The target is ribosomal-protein-alanine N-acetyltransferase from Eubacteriales, possibly just one domain of it.

Target sequence: MRVYKDKKLTKVVCNNCGKNIKVNNSTIEEGVFFADYKWGYFSKKDGREDTFDLCEKCYDEITEKFLYKINTKNYTELL

Starting antibody Fv, numbered sequentially along each chain: VH: DVQLQESGPSLVKPSQTLSLTCSVTGDSGTSFPLSWIRKFPGNRLEYMGYVYYEDDIYYNPSLKSRISITRDTSKNQYYLDLNSVTTEDTATYYCANTPRGYWGQGTLVTVSA VL: DIVLTQSPATLSVTPGNSVSLSCRASQSVAILLHWYQQKSHESPRLLIKAATERVSGIPSRFSGSGSGTDFTLSINSVETEDFGMYFCQQTFDDDQTFGGGTKLEIK

Folding the sequences together gives this model.
Amino acid sequence: MRVYKDKKLTKVVCNNCGKNIKVNNSTIEEGVFFADYKWGYFSKKDGREDTFDLCEKCYDEITEKFLYKINTKNYTELL
Amino acid sequence: DVQLQESGPSLVKPSQTLSLTCSVTGDSGTSFPLSWIRKFPGNRLEYMGYVYYEDDIYYNPSLKSRISITRDTSKNQYYLDLNSVTTEDTATYYCANTPRGYWGQGTLVTVSA
Amino acid sequence: DIVLTQSPATLSVTPGNSVSLSCRASQSVAILLHWYQQKSHESPRLLIKAATERVSGIPSRFSGSGSGTDFTLSINSVETEDFGMYFCQQTFDDDQTFGGGTKLEIK
């Protein structure tokens, strides 16, 4: 869940557990999964946009319950 | 469903440390911050703090010098330590997951000589 | 600290009538305000979360409204089991606070 004041991000809260995600000077300073999805023509929810936030712990616990594992690519830079 | 239960002494002497345990049973589906709240005589509620992970901890500034909230993940237990108690710390103590409305039954702790 | 001021302190009502309980925040808490009921010798019971969302299992006669600084808990057709204390709580800050409570009693 995101709260704005004068178009500046002031608060981010995990929709699943209520944890406050660290925000400093409108910058998110903690890992968070932000979902922003517009349902399309073939959906029963056509024209609906849903947004929510998950802290990393809630993301991991929710996705661990998926029947099939999420696809993961690890980008290792050689610097 | 999740069940929370506070345990510990009902009587503590002034200047001692109040130590309480919160035992968590059942399946919440996900992890959650565990909070401690106390209710004073006269129906005033005070939020004491929470722990989510070992490094995700909040303490009420009025208690910050005296309070410690910890967890034991292997036992699914959470602990409240309040140092240097006075008679003003007499209250009913609750552990809770406040966002989901899970509260223990509360335990009355009396601080008396 | 964000101060939550609840009014009235005591509300006397005849069962079957409707009531509104007020909670005012000293600064905006957006929608992060929650309502509890506490009866004698019981733990607080969460009624409404995030200003308006009734918790599963809470009777439909309870409803919440408001955002920012002004919030209302409404009880339509009060039942005898509804008497007790009502508290608001904000979670906008980690320094969470509760209101002083409204006592709902039989007239």
């Amino acid at each position: 869940m995101r709260v704005y004041k004068d178009k500046k991000l002031t608060k981010v809260v995990c929709n699943n557990c209520g944890k406050n995600i660290k925000v400093n000077n409108s910058t998110i300073e903690e890992g968070v999964f932000f979902a922003d999805y517009k349902w399309g023509y073939f959906s029963k929810k056509d024209g609906r946009e849903d947004t929510f936030d998950l802290c990393e712990k809630c993301y991991d616990e929710i996705t661990e319950k998926f029947l099939y594992k999420i696809n993961t690519k690890n980008y290792t830079e050689l610097l | 469903d999740v069940q929370l239960q506070e345990s510990g002494p009902s009587l503590v002497k002034p200047s001692q440390t109040l130590s309480l345990t919160c035992s968590v049973t059942g399946d919440s589906g996900t992890s959650f911050p565990l909070s401690w709240i106390r209710k004073f005589p006269g129906n005033r509620l005070e939020y004491m703090g929470y722990v989510y992970y070992e490094d995700d901890i909040y303490y009420n500034p009025s208690l910050k010098s005296r309070i410690s909230i910890t967890r034991d993940t292997s036992k699914n237990q959470y602990y409240l330590d309040l140092n240097s108690v006075t008679t003003e710390d007499t209250a009913t103590y609750y552990c809770a997951n406040t966002p989901r409305g899970y509260w223990g039954q509360g335990t009355l702790v009396t601080v008396s000589a | 600290d964000i101060v939550l001021t609840q009014s009235p302190a005591t509300l006397s009502v005849t069962p079957g009538n409707s009531v509104s309980l007020s909670c005012r925040a000293s600064q905006s808490v957006a929608i992060l305000l929650h309502w509890y009921q506490q009866k004698s010798h019981e733990s607080p019971r969460l009624l409404i979360k995030a200003a308006t969302e009734r918790v599963s299992g809470i009777p439909s006669r309870f409803s919440g409204s408001g955002s920012g600084t002004d919030f209302t808990l409404s009880i339509n057709s009060v039942e005898t089991e509804d008497f007790g204390m009502y508290f608001c709580q904000q979670t906008f800050d980690d320094d969470q606070t509760f209101g002083g409570g409204t006592k709902l009693e039989i007239k």

All structures and binding effects described here were computed rather than measured.

## Round 1: Heavy-chain Pro33

Heavy-chain Pro33, which rested against the target's Cys17, was changed to Ile. With this edit, predicted binding improved over the starting design, making this the incumbent, the best design so far. Ile33 packed against the target's Lys19 instead, as did heavy-chain Tyr50. Lysine's long hydrocarbon stem probably suited a branched, nonpolar neighbor.

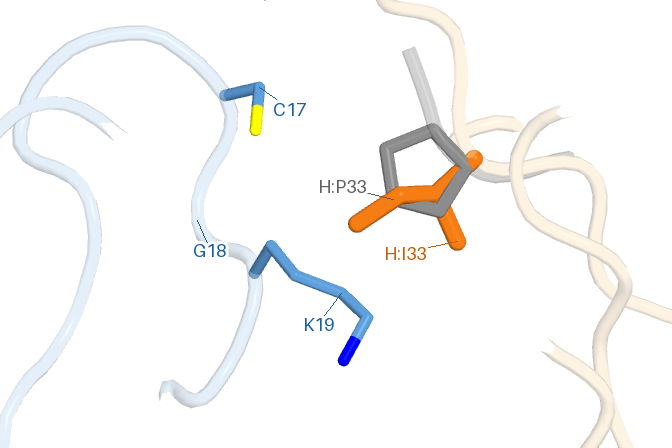
Heavy-chain Pro33 to Ile near the target's Cys17, Gly18 and Lys19, with the old side chain gray, the new one orange and target residues blue. The close-ups each come from a single predicted structure, whose polar contacts are dashed; the text goes by what most predictions agree on, which may be fewer bonds.

## Round 2: Heavy-chain Asp56 and light-chain Leu32

Heavy-chain Asp56 to Tyr replaced a salt bridge to the target's Lys19, while light-chain Leu32 to Trp replaced a side chain lying against the target's Met1 and Val13. With both included, the binder was predicted to underperform the incumbent badly. No reliable binding arrangement emerged, so lost charge pairing and excess bulk were only possible explanations.

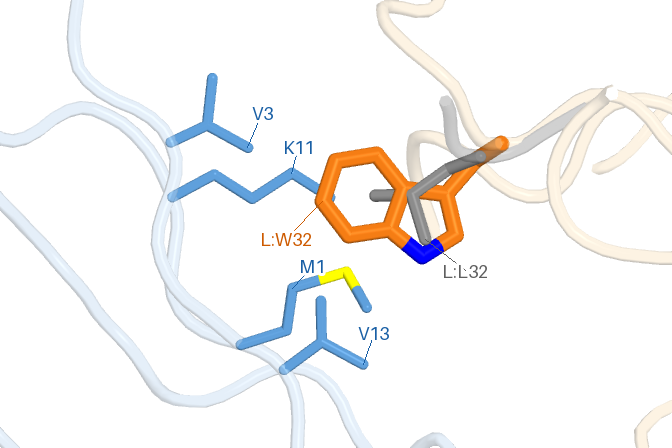
Light-chain Leu32 to Trp near the target's Met1, Val3, Lys11 and Val13.

## Round 3: Light-chain Ala30

Light-chain Ala30, touching the target's Val3, became Ser. The predicted outcome was essentially unchanged affinity, and the incumbent stayed. Ser kept the contact, suggesting that either small side chain fitted.

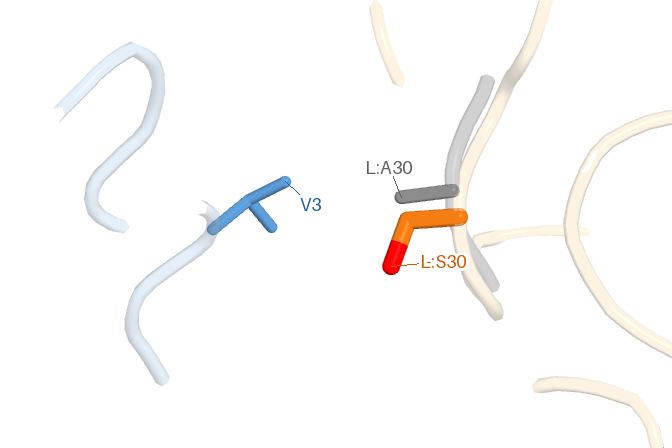
Light-chain Ala30 to Ser beside the target's Val3.

## Round 4: Heavy-chain Tyr52 and light-chain Phe92

Heavy-chain Tyr52, lying against the target's Lys19, Cys55 and Lys57, became Phe. Light-chain Phe92, which packed against the target's Lys11 and made a backbone hydrogen bond to it, became Trp. When these went in, predicted affinity rose, and both were carried forward.

Phe52 added the target's Cys17 to its contacts, while Trp92 held on to Lys11 and reached the target's Val3 and Thr10. The larger ring plausibly covered more of these strands, though neither edit was tested alone.

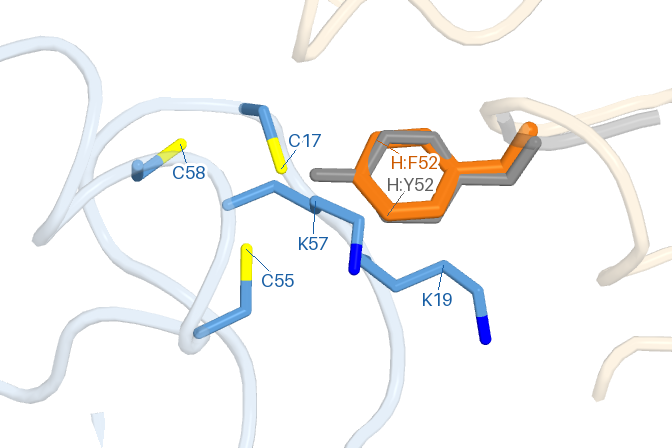
Heavy-chain Tyr52 to Phe among the target's Cys17, Lys19, Cys55, Lys57 and Cys58.

## Round 5: Light-chain Asp93

Light-chain Asp93, which only grazed the target's Lys11 and Asn20, became Ser. Predicted binding held steady, so the edit was not kept. Ser93 brushed Asn20, and light-chain Trp92 gained a backbone hydrogen bond to that residue. The acid apparently contributed little.

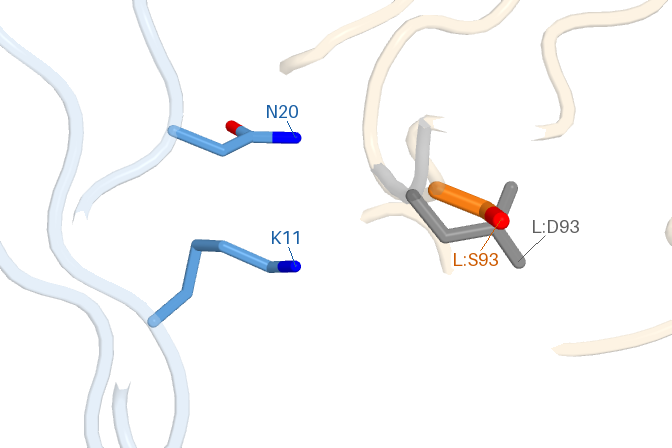
Light-chain Asp93 to Ser near the target's Lys11 and Asn20.

## Round 6: Heavy-chain Pro99

Heavy-chain Pro99, in faint contact with the target's Cys17, became His. The binder was expected to track the incumbent closely and did not replace it. His99 settled against the target's Gly18, but light-chain Leu32 lost the target's Val13, so small gains and losses may have canceled.

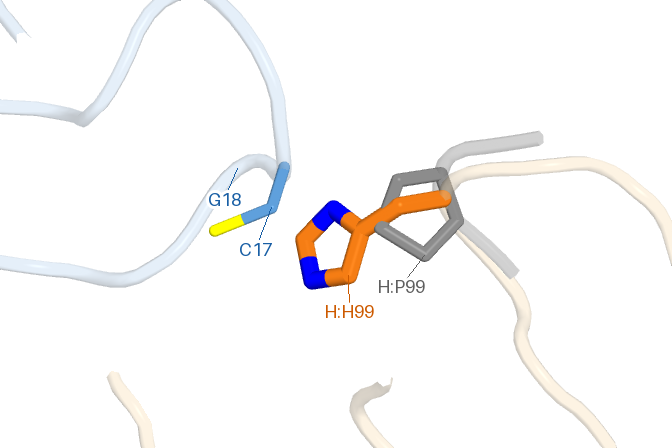
Heavy-chain Pro99 to His near the target's Cys17 and Gly18.

## Round 7: Heavy-chain 53 and 99, light-chain 31 and 96

Heavy-chain Tyr53 to Asp altered a contact with the target's Lys57, and heavy-chain Pro99 to His was tried again. Light-chain Ile31, against the target's Met1, became Asn, and light-chain Gln96, with no stable contact, became Tyr. The predicted outcome was a gain of affinity, and all four edits entered the incumbent.

Asp53 formed a salt bridge with Lys57, and His99 hydrogen-bonded to the backbone of the target's Gly18. Asn31 stayed on Met1, while Tyr96 skimmed the target's Gly18 and Asn20. The new charge pair was an appealing explanation, but its contribution was not isolated.

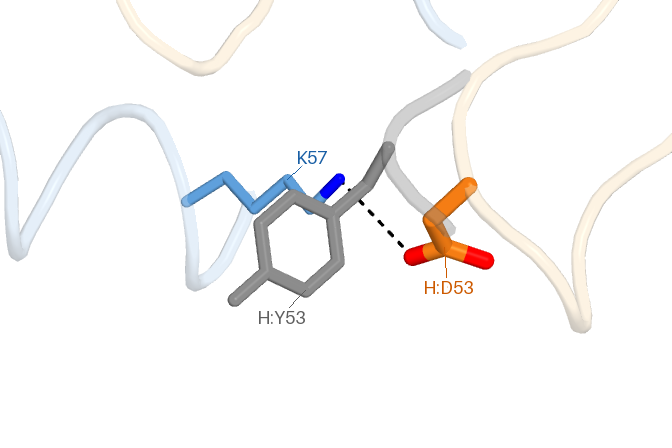
Heavy-chain Tyr53 to Asp beside the target's Lys57.

## Round 8: Heavy-chain Asp27

Heavy-chain Asp27, which had no lasting target contact, became Pro. With this edit in place, predicted affinity held, and the incumbent remained. Pro made no lasting contact either, which likely explained the indifference.

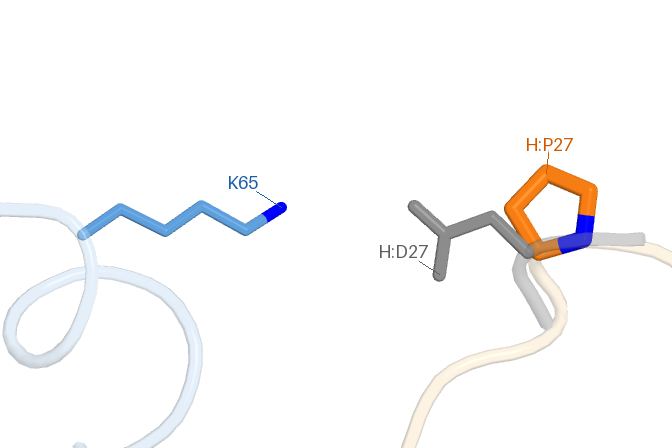
Heavy-chain Asp27 to Pro, shown with the target's Lys65.

## Round 9: Heavy-chain 33, 53 and 99, light-chain 31

The heavy-chain edits were Ile33 to Leu, Asp53 to Gly and His99 to Pro, at contacts with the target's Lys19, Lys57 and Gly18 respectively. Light-chain Asn31, on the target's Met1, returned to Ile. Predicted binding deteriorated, and the set was dropped.

Leu33 and Ile31 preserved their positions' contacts, but the Lys57 salt bridge and the Gly18 hydrogen bond vanished, as did heavy-chain Phe52's backbone bond to Lys57. Those polar losses together were the likeliest cause.

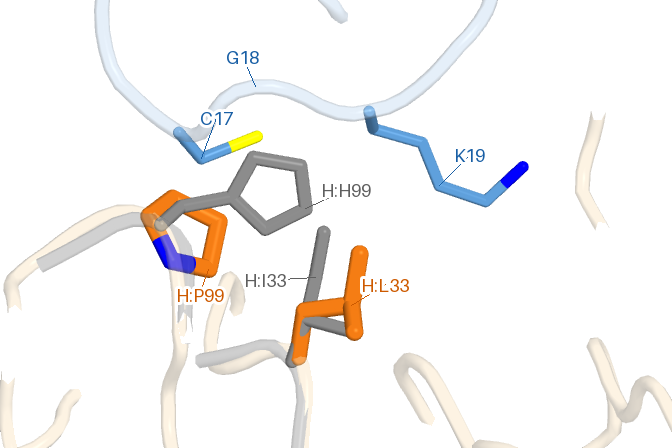
Heavy-chain Ile33 to Leu and His99 to Pro near the target's Cys17, Gly18 and Lys19.

## Round 10: Heavy-chain Ser31 and Phe52

Heavy-chain Ser31, which touched the target's Lys57 and Cys58 and hydrogen-bonded to its Glu61, became Gly. Heavy-chain Phe52, against the target's Cys17, Lys19 and Lys57, reverted to Tyr. The pair was predicted to match the incumbent and was not adopted. Gly31 made only glancing contacts, while Tyr52 kept Lys19 and Lys57. New hydrogen bonds from heavy-chain Thr30 and Arg100 may have compensated.

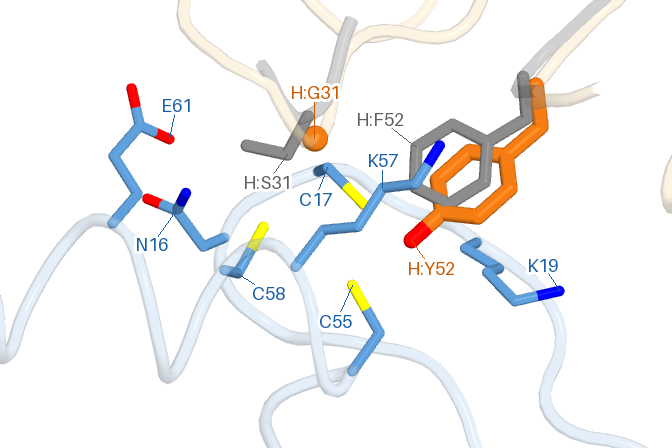
Heavy-chain Phe52 to Tyr and Ser31 to Gly near the target's Cys17, Lys19, Lys57 and Glu61.

## Round 11: Heavy-chain 30 and 100, light-chain 91 and 92

Heavy-chain Thr30 to Glu and Arg100 to Leu changed residues hydrogen-bonded to the target's Glu61 and Asn16 respectively. Light-chain Thr91 to His and Trp92 to Asp changed residues whose backbones bonded to the target's Asn20, with Trp92 also covering its Val3 and Lys11. The predicted outcome was a large loss of affinity, and nothing was kept.

Glu30 put a negative charge near Glu61, Leu100 let go of Asn16, His91 lost its bond, and Asp92 retained only Lys11. Any of these could have hurt.

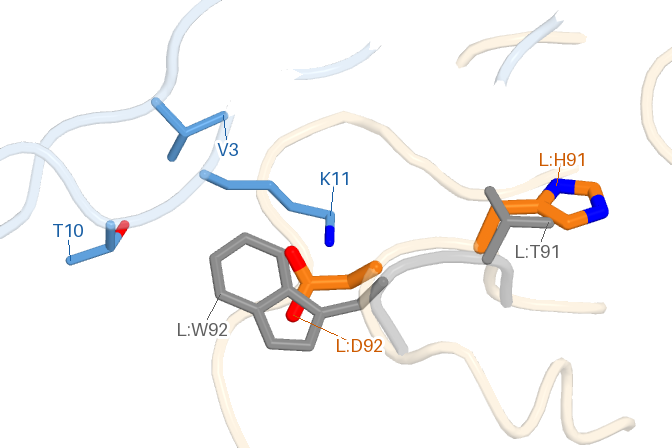
Light-chain Trp92 to Asp and Thr91 to His near the target's Val3, Thr10 and Lys11.

## Round 12: Light-chain Asp94

Light-chain Asp94, hydrogen-bonded to the target's Asn20, became Arg. When Arg went in, predicted affinity fell, and Asp stayed. Arg94 scarcely reached Asn20, and light-chain Thr91 lost its backbone bond there too. A short hydrogen-bond acceptor apparently served this asparagine better than a long, positively charged donor.

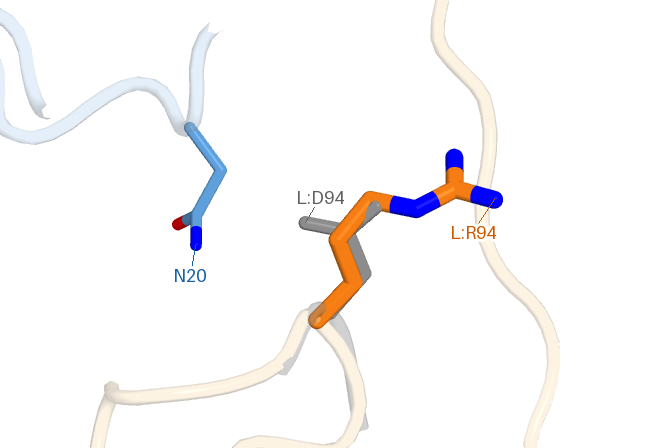
Light-chain Asp94 to Arg beside the target's Asn20.

## Round 13: Heavy-chain Ile33 and light-chain Thr91

Heavy-chain Ile33, against the target's Lys19, became Gly, and light-chain Thr91, backbone-bonded to the target's Asn20, became Tyr. Predicted binding deteriorated sharply, and both were discarded. Gly33 lost contact, Tyr91 merely brushed Asn20, and heavy-chain Phe52 came away from the target's Lys57. A gap at one site and crowding at the other may have shifted the fit.

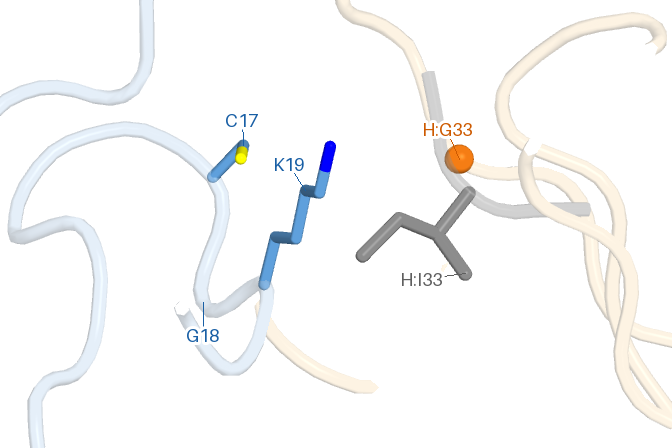
Heavy-chain Ile33 to Gly near the target's Cys17, Gly18 and Lys19.

## Round 14: Heavy-chain Ser31 and light-chain Thr91

Heavy-chain Ser31, nestled among the target's Lys57, Cys58 and Glu61, became Lys, while light-chain Thr91, bonded to the target's Asn20, became Ser. With both included, the binder was expected to underperform the incumbent, which stayed.

Ser91 preserved its backbone bond, whereas Lys31 lost Cys58 and the hydrogen bond to Glu61 without forming a salt bridge in return. Since Gly had been tolerated at 31, lysine's size or charge was the stronger suspect.

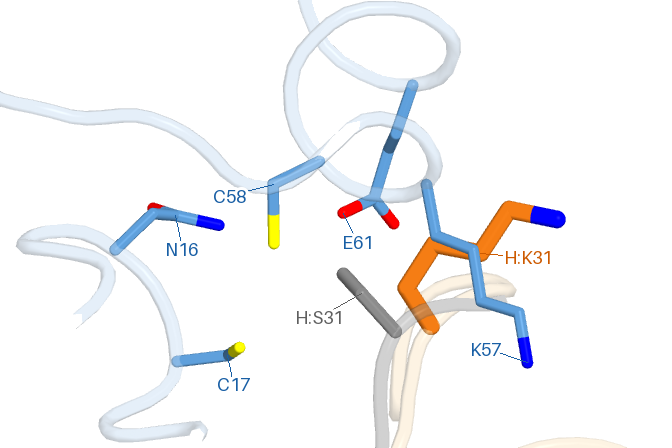
Heavy-chain Ser31 to Lys near the target's Lys57, Cys58 and Glu61.

## Round 15: Heavy-chain 28 and 100, light-chain 32 and 96

Heavy-chain Ser28, without a stable contact, became Arg, and heavy-chain Arg100, bonded to the backbone of the target's Asn16, became Lys. Light-chain Leu32, on the target's Met1, became Tyr, and light-chain Tyr96, skimming the target's Gly18 and Asn20, became His. The prediction was a steep loss of affinity, so the incumbent stood.

Lys100 kept its bond, Arg28 grazed the target's Glu61, and His96 lost contact. Tyr32 spread over the target's Met1, Val3, Lys11 and Val13, yet backbone bonds from heavy-chain Phe52 and light-chain Thr91 disappeared. As in round 2, a ring at 32 may have been too bulky.

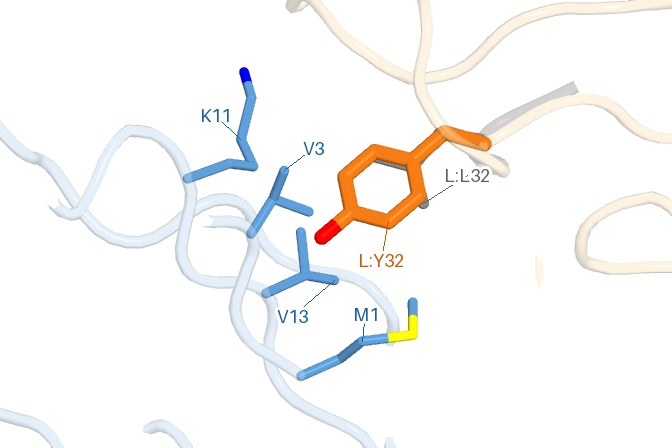
Light-chain Leu32 to Tyr near the target's Met1, Val3, Lys11 and Val13.

## Round 16: Heavy-chain Phe52

Heavy-chain Phe52, lying across the target's Cys17, Lys19 and Lys57, became Gln. With Gln in place, predicted affinity held, and the incumbent was retained. Gln52 touched only Lys57, whose salt bridge passed from heavy-chain Asp53 to Asp55. The ring seemed dispensable, hinting that Trp92 mattered more in round 4.

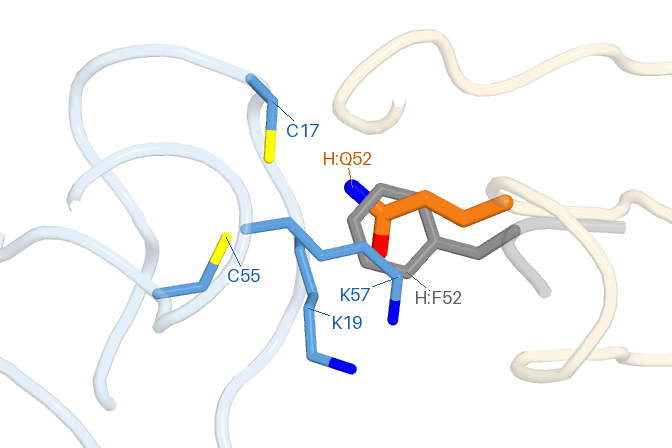
Heavy-chain Phe52 to Gln among the target's Cys17, Lys19, Cys55 and Lys57.

## Round 17: Heavy-chain 30, 53 and 99, light-chain 92

Heavy-chain Thr30 to Gln, Asp53 to Asn and His99 to Tyr altered partners of the target's Glu61, Lys57 and Gly18 respectively. Light-chain Trp92, covering the target's Val3 and Lys11, became Arg. Predicted binding deteriorated severely, and none was kept. The complex could not be modeled with confidence, leaving no contacts to explain the result, though Arg92 might have repelled Lys11.

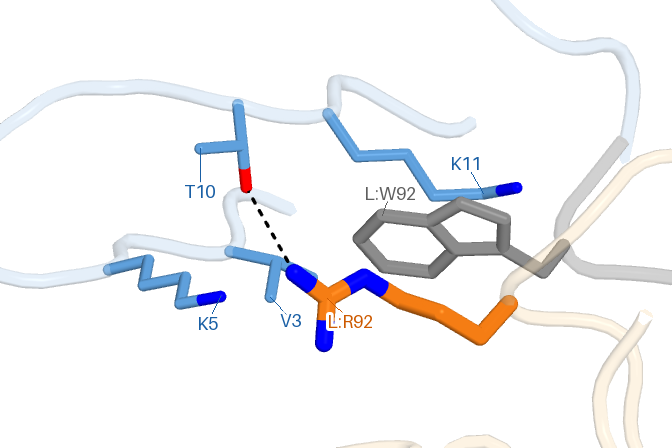
Light-chain Trp92 to Arg near the target's Val3, Lys5, Thr10 and Lys11.

## Round 18: Heavy-chain Thr30 and Ser31

Heavy-chain Thr30 to Leu and Ser31 to Ala replaced residues hydrogen-bonded to the target's Glu61, Thr30 through its backbone. The binder was predicted to track the incumbent closely, and the edits were not adopted. Both new residues made backbone bonds to Glu61, and Ala31 fitted against the target's Cys17, Lys57 and Cys58. The hydroxyls appeared optional.

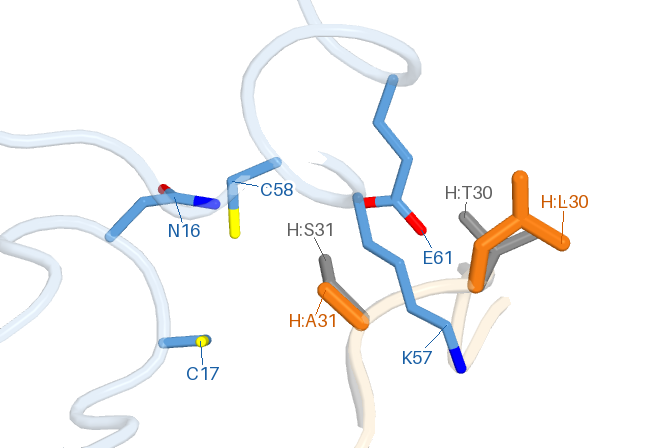
Heavy-chain Ser31 to Ala and Thr30 to Leu near the target's Cys17, Lys57, Cys58 and Glu61.

## What the predictions favored

The best design came from round 7, with a confidently modeled interface and far better predicted binding than the start. It carried heavy-chain Ile33, Phe52, Asp53 and His99, and light-chain Asn31, Trp92 and Tyr96.

Final sequence: VH: DVQLQESGPSLVKPSQTLSLTCSVTGDSGTSFILSWIRKFPGNRLEYMGYVFDEDDIYYNPSLKSRISITRDTSKNQYYLDLNSVTTEDTATYYCANTHRGYWGQGTLVTVSA VL: DIVLTQSPATLSVTPGNSVSLSCRASQSVANLLHWYQQKSHESPRLLIKAATERVSGIPSRFSGSGSGTDFTLSINSVETEDFGMYFCQQTWDDDYTFGGGTKLEIK

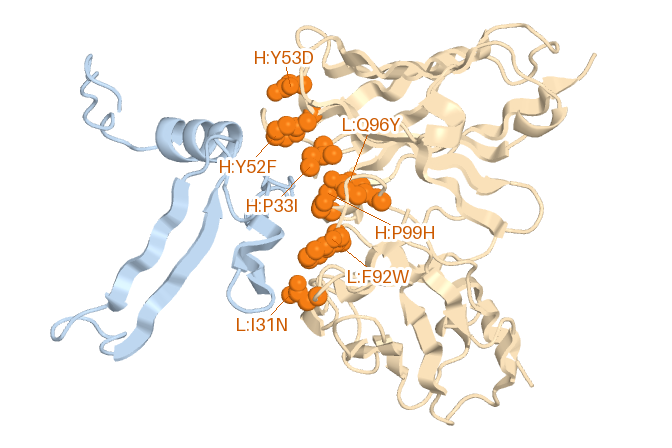
The final complex, with the target pale blue, the binder pale orange and side chains that differ from the start as orange spheres.

On the heavy chain, the predictions favored an aliphatic side chain at 33 against the target's Lys19, and acids at 53 and 56 facing its Lys57 and Lys19. His99 and Arg100 supplied hydrogen bonds to the target's backbone at Gly18 and Asn16. Position 31 suited small residues, while 52 accepted Phe, Tyr or Gln.

On the light chain, they favored Trp92 over the target's Val3 and Lys11, Leu32 against its Met1, and a compact residue at 91 along with Asp94 to hold its Asn20.

The clearest edit to avoid was light-chain Asp94 to Arg. Other warnings came only from combined edits: rings at light-chain 32 or 91, charges at light-chain 92, Gly at heavy-chain 33, Lys at heavy-chain 31, an acid facing the target's Glu61, and removal of the acids paired with its lysines.